The target is the Nmd3 N-terminal domain-containing protein from Archaeoglobi.

Target sequence (possibly a single domain): MHPAKVQLRGFGGREIENLLKATNAEVLKVKEGVDLYFSDVNDARFFISKLKRIFRVRIKMSTESMGFKSRGKYLFVYCLRREK

Starting minibinder sequence: MEEEIEELIEEFLEFLQQMFKNMIKDAKKFIKEFKQLKKDNSPDAWKKFKDEVYDNFLNQFIIILDQLEFFLILLAQEIEEEEEEKKKKKKQQ

The predicted pose of the binder on its target:
């Protein structure tokens, strides 16, 4: 399993509420929006595909290091910014 | 819509550009550390090189391939949605 983080930015709290309830991710509310931590990147990618069918979003892909002794393990990061 | 497809392509190309910049930097490190390994050539030195340099360099290629796969899935989804929108417009006419 490869972990992933999905960053939701520019969404109203109410418009994504049902999607957040249905996800198995750990939800962390931050100043800039909502961060979702998935233990399996496939679950994150499934969530992204569902969200794109409902909202227009711009998706930025990146990676983050998971720590000093992780032997090059990384966190896939997807930043989804709500567009009109 | 074509605009959404163009944005998706742009974001993926930006990801690739950043990855290629990182790969060039790590390739220079790989060459430097490999030269040192040839001088030291011990089991411990080889293991350190593999764990810290070789695996890290190879992982960048794996990341690119894995993200390319997802990008293609998203691109296919956008094309499918555009086709469905064209069907709706023809049906209204």
């Amino acid at each position: 399993m490869h972990p992933a983080k999905v960053q939701l930015r520019g969404f109203g709290g109410r418009e994504i509420e049902n999607l957040l309830k249905a996800t198995n991710a750990e939800v962390l509310k931050v100043k800039e929006g909502v961060d979702l931590y998935f233990s399996d990147v496939n679950d994150a990618r499934f969530f992204i595909s569902k969200l794109k069918r409902i909202f227009r979003v711009r998706i930025k892909m990146s990676t983050e290091s998971m720590g000093f002794k992780s032997r090059g393990k990384y966190l896939f990061v997807y930043c989804l910014r709500r567009e009109k | 819509m074509e605009e959404e497809i163009e944005e998706l392509i742009e974001e993926f190309l930006e990801f690739l550009q950043q990855m290629f910049k990182n790969m060039i930097k790590d390739a220079k490190k790989f060459i430097k550390e490999f030269k040192q390994l040839k001088k030291d050539n011990s089991p411990d030195a080889w293991k350190k090189f593999k764990d810290e340099v070789y695996d890290n360099f190879l992982n960048q290629f794996i990341i690119i391939l894995d993200q390319l796969e997802f990008f293609l899935i998203l691109l296919a989804q956008e094309i499918e949605e555009e086709e469905e929108e064209k069907k709706k417009k023809k049906k209204q006419q």

All structures and binding effects described here were computed rather than measured.

The first round made N56->H in the binder's second helix, where the asparagine had no stable contact with the target. The mutation was predicted to boost binding, and this design became the template, the basis for further mutations. H56 only grazed target F68 and Y74, but binder D26, K29 and F30 now packed against F68, so the benefit may have been indirect.

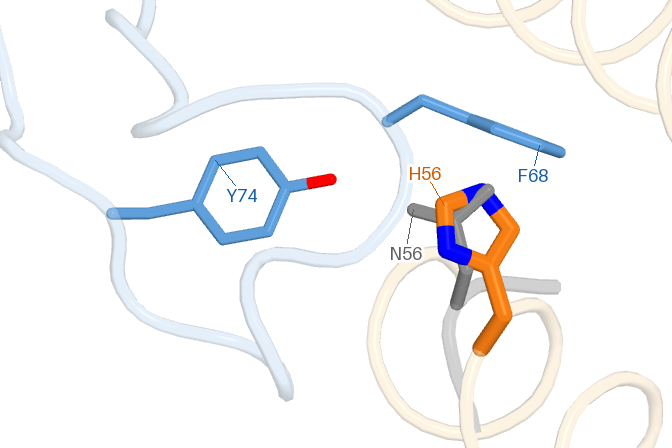
N56->H, with the old side chain in gray, the new one in orange, and target F68 and Y74 in blue. Dashes in these pictures mark polar contacts in a single prediction; a bond that most other predictions lack is treated as absent in the text.

Round two tried L8->Q in the first helix, at a leucine with no consistent target contact. The design ranked worse and was set aside. Q8 brushed target K52, while the salt bridges from binder E7 to target R56 and from binder E10 to target R58 disappeared. Leucine may help seat this stretch of helix in a way that polar glutamine cannot.

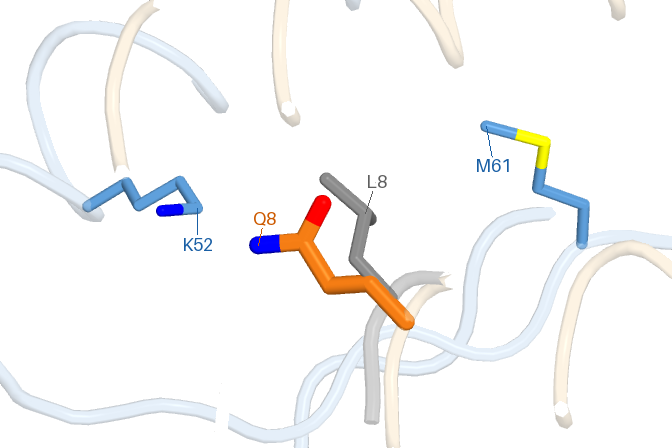
L8->Q, shown with target K52 and M61.

In round three, E7->R replaced a glutamate that formed salt bridges with target R56 and R58 but also lay near the like-charged target E83. The modelled interaction got weaker, and the template kept E7. R7 paired with target E83, yet placed a positive charge beside R58. The new pairing apparently could not make up for giving up the attraction to the arginines.

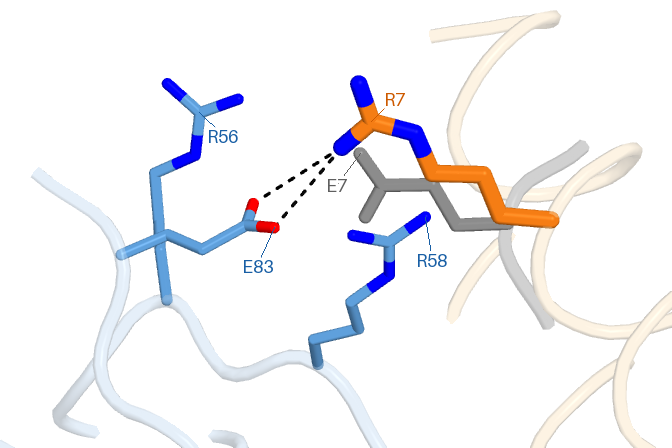
E7->R, shown with target R56, R58 and E83.

Next came E10->K, at another binder glutamate paired with target R58. This mutation was expected to reduce affinity and was dropped. K10 found no lasting partner, and binder E11 also lost its salt bridge to R58. A lysine probably disrupted the acidic patch that complements this basic part of the target.

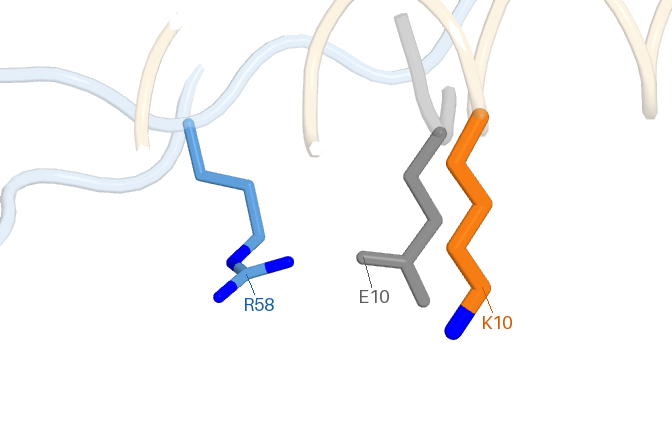
E10->K, shown with target R58.

Round five made E7->L, changing the glutamate that bridged target R56 and R58. It ranked worse than the template, which stayed unchanged. L7 made only glancing contact with R58. Since both a positive and a neutral replacement fared poorly, the negative charge itself likely mattered here.

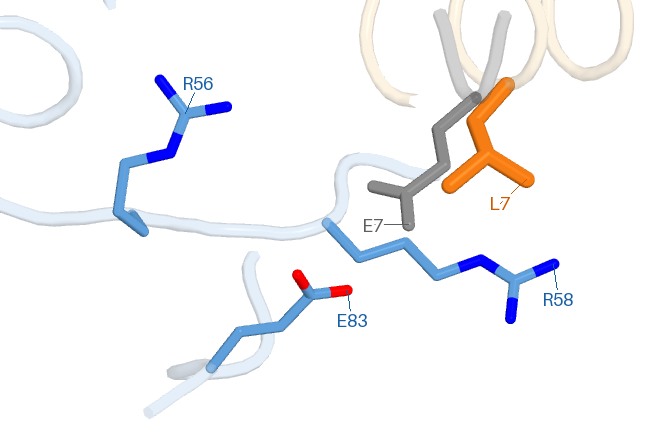
E7->L beside target R56, R58 and E83.

In round six, E4->Y altered a residue that lay against target R56 and formed a salt bridge with it. The change was predicted to diminish binding and was not kept. Y4 packed against target R56 and E83, but the salt bridge was gone, suggesting that aromatic packing was a poor substitute for charge pairing.

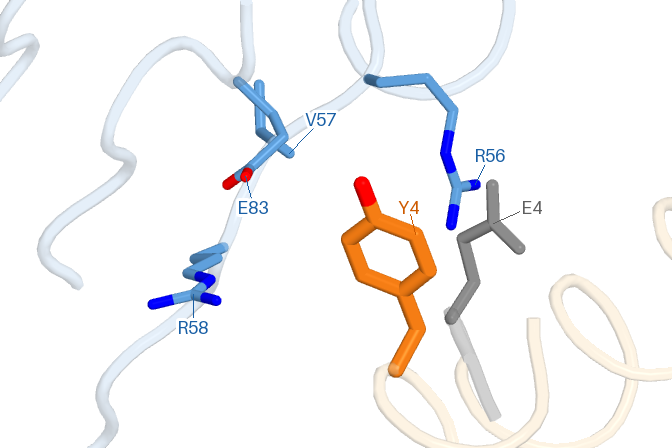
E4->Y, shown with target R56, V57, R58 and E83.

Round seven introduced D66->S in the second helix, where the aspartate formed a salt bridge with target R45. The modelled interaction got stronger, and S66 joined H56 in the template. The serine hydrogen-bonded to R45 through both side chain and backbone and rested against target F76, while binder F70 regained a contact with target M61. A small, uncharged polar group may suit a site bordered by both an arginine and an aromatic ring.

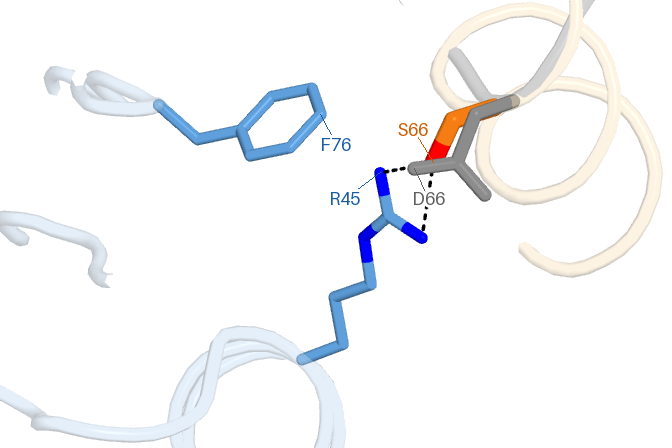
D66->S beside target R45 and F76.

Round eight tested E83->I at the binder's own E83, which had no regular contact with the target. Predicted binding was essentially unchanged, so the template stood. The isoleucine did not engage the target either, which probably explains the lack of effect.

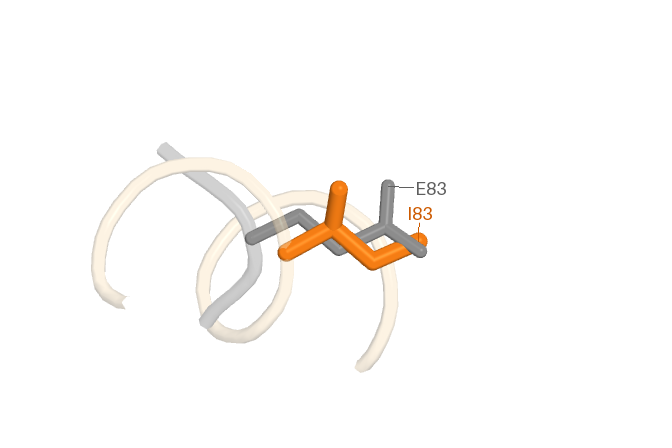
Binder E83->I, with no target residue near enough to draw.

Round nine combined E4->L, L8->Q and F30->M. In the template, E4 paired with target R56, L8 now lay against target K52, and F30 met target F68. Together the mutations were expected to hurt binding, and none was retained. M30 still reached F68, but L4 lost the salt bridge and Q8 only skimmed K52 and target I59. Earlier rounds cast suspicion on positions 4 and 8, although the individual effects could not be separated here.

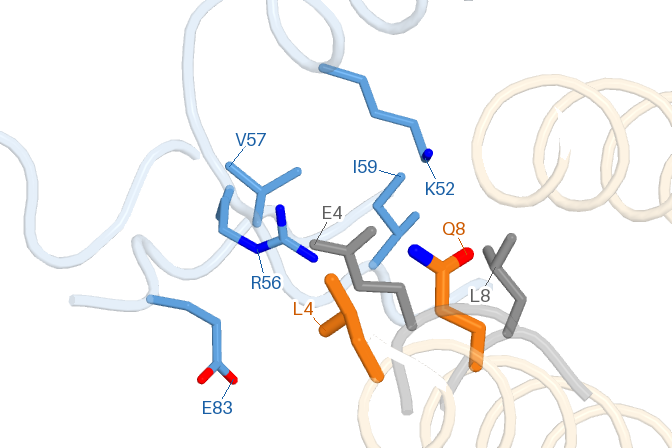
E4->L and L8->Q, shown with target K52, R56, V57, I59 and E83.

In round ten, L74->T replaced a second-helix leucine that packed against target K52 and I59. The variant ranked worse, and L74 stayed. T74 lost I59 and scarcely reached K52. The shorter, more polar threonine probably could not cover the isoleucine and the hydrocarbon part of the lysine.

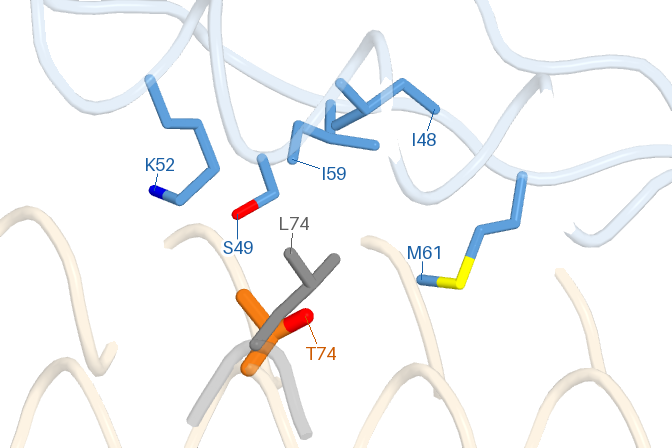
L74->T, shown with target I48, S49, K52, I59 and M61.

Round eleven made F15->L, where the ring rested on target M61 and S62. Affinity was expected to fall, so the mutation was discarded. L15 touched the same residues, but binder E7 and E10 lost their salt bridges to the target. The local contacts did not explain the result, though a smaller side chain may have let the helix shift.

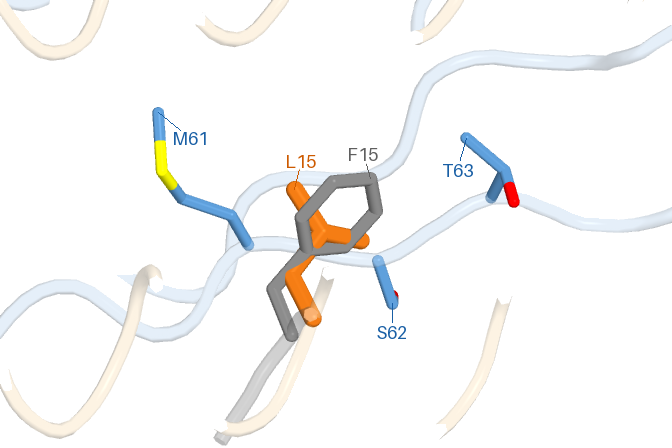
F15->L beside target M61, S62 and T63.

Round twelve brought together F15->Y, D51->L and Q67->N. F15 lay on target M61 and S62, and D51 grazed target R71. Q67 hydrogen-bonded to target R45 and Y78 and packed against M61, F76 and Y78. The combination was expected to enhance affinity, and all three mutations entered the template.

Y15 kept the old ring's contacts, L51 had no persistent partner, and N67 preserved the hydrogen bonds while giving up packing against Y78. Binder F12 gained contact with target M61, as did binder I63 with target L75. A snugger nonpolar fit may account for the gain, but no single mutation could be credited.

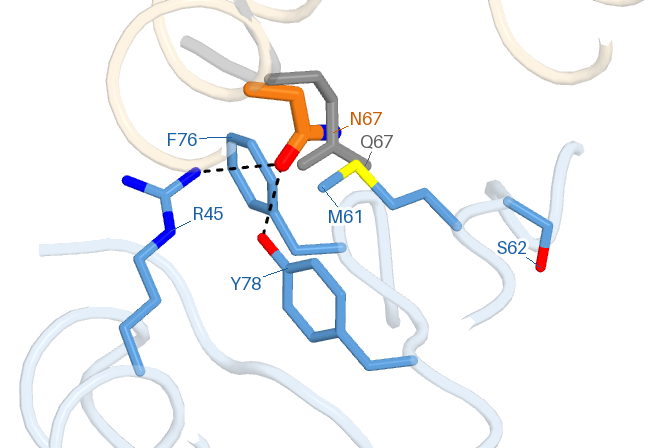
Q67->N, shown with target R45, M61, S62, F76 and Y78.

Round thirteen applied L8->Q to the new template, in which L8 leaned on target K52. The modelled interaction again got weaker, and leucine was retained. Q8 held no stable contact, and binder E7, E10 and E11 each lost an interaction with the target. This supported the idea that leucine helps position its acidic neighbours.

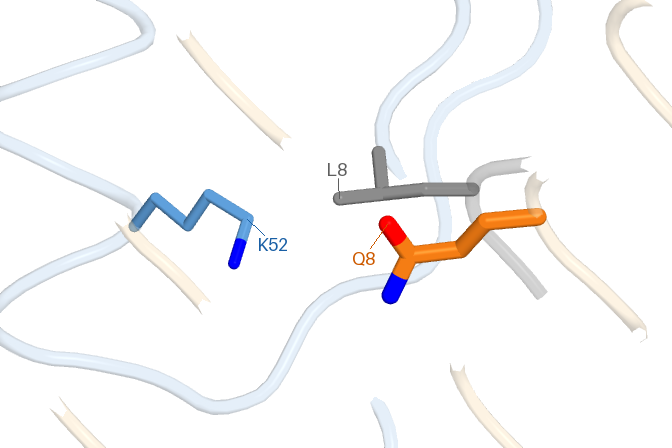
L8->Q, shown with target K52.

In round fourteen, E3->D shortened a side chain that formed a salt bridge with target R56. The design ranked about level with the template and was not adopted. D3 only brushed R56, so that bridge seemed dispensable, perhaps because binder E4 and E7 also engaged the arginine. The bridge from binder E10 to target R58 vanished too, a caution against reading much into one lost contact.

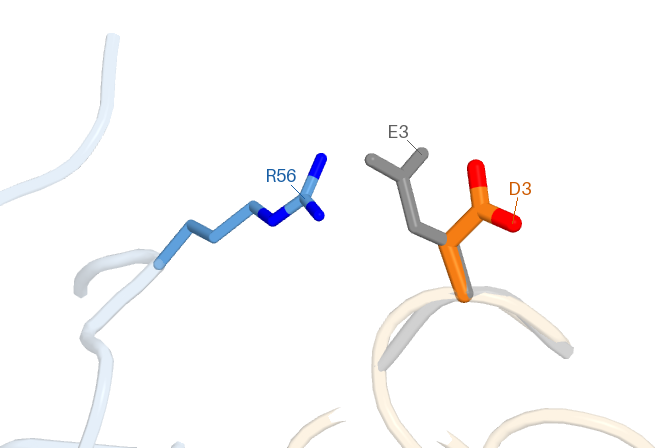
E3->D beside target R56.

Round fifteen combined E33->L, F70->M and E80->Y. E33 paired with target K69, F70 nestled among target R45, I48, M61 and Y78, and E80 lightly touched target R53. The design ranked far worse, leaving the template as it was. Neither L33 nor Y80 held a target contact, and M70 no longer reached Y78. Losing the aromatic ring and the K69 salt bridge could both have contributed, but none of these mutations was tested alone.

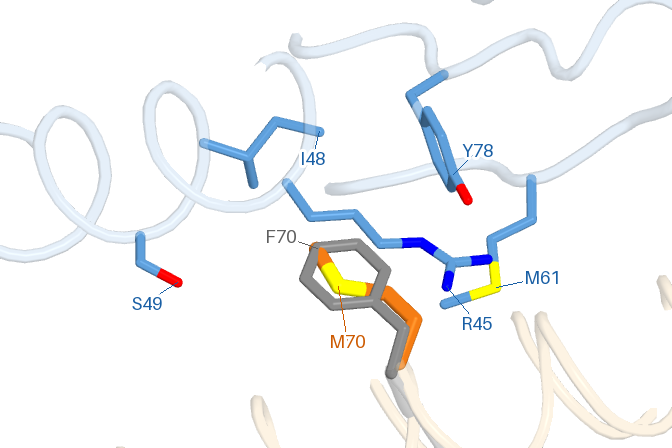
F70->M, shown with target R45, I48, S49, M61 and Y78.

Round sixteen tried E3->G, removing the side chain that paired with target R56. No appreciable change in binding was predicted, and the template kept E3. G3 made only marginal contact with R56, again suggesting that this position contributed little.

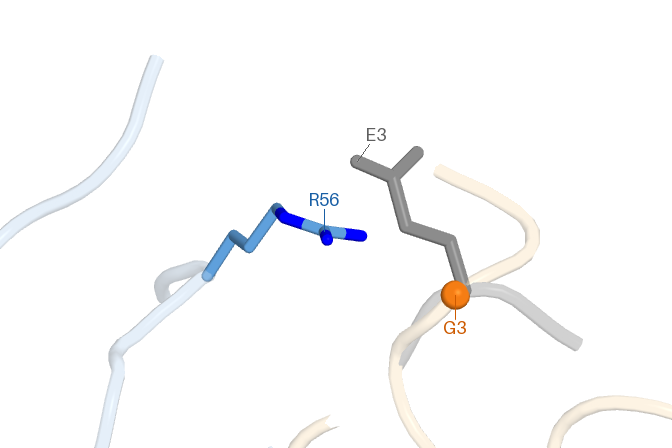
E3->G, shown with target R56.

In round seventeen, S66->H replaced the serine that hydrogen-bonded to target R45 and touched target F76. The mutation was predicted to diminish binding and was rejected. H66 kept a side-chain hydrogen bond to R45 and packed against target V41, R45 and F76. However, its backbone bond to R45 was lost, as was the bond from binder N67 to that arginine. The bulkier ring probably disturbed a network that serine could accommodate.

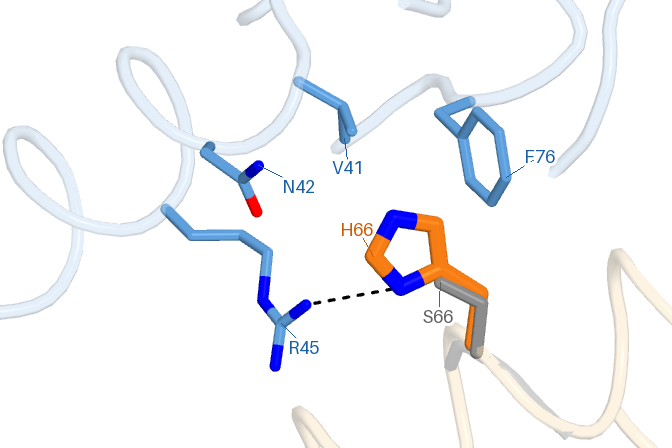
S66->H beside target V41, N42, R45 and F76.

The best design was the template from round twelve, carrying F15->Y, D51->L, N56->H, D66->S and Q67->N. It ranked far better than the starting design, and its interface was predicted with confidence.

Final sequence: MEEEIEELIEEFLEYLQQMFKNMIKDAKKFIKEFKQLKKDNSPDAWKKFKLEVYDHFLNQFIIILSNLEFFLILLAQEIEEEEEEKKKKKKQQ

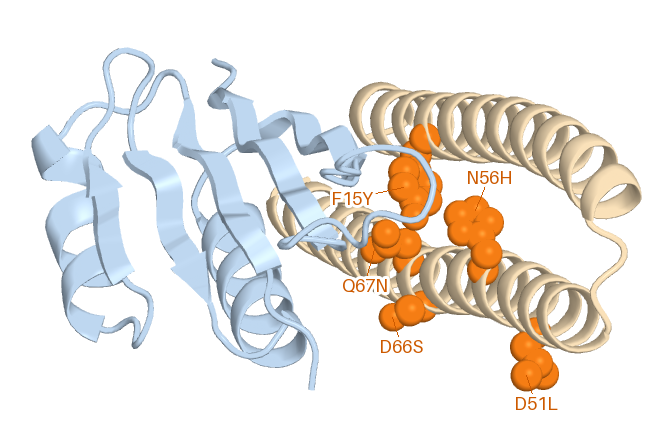
The final complex, with the target in pale blue, the binder in pale orange, and side chains that differ from the start as orange spheres.

Against this target, the predictions favored glutamates at binder positions 4, 7 and 10, facing target R56 and R58 alongside binder E11. They also favored leucines at 8 and 74 near target K52, and an aromatic ring at 15 against target M61 and S62. Around target R45, F76 and Y78, the preferred arrangement had a small, neutral hydrogen-bonding residue at binder position 66, an amide at 67 and phenylalanine at 70, although the last two were changed only in combinations. Histidine was favored at binder position 56, where it accompanied first-helix packing against target F68, while binder positions 3 and 83 tolerated the changes tried. The predictions argued against neutralizing or reversing the charges at 4, 7 and 10, making either leucine polar, or putting a bulky side chain at 66.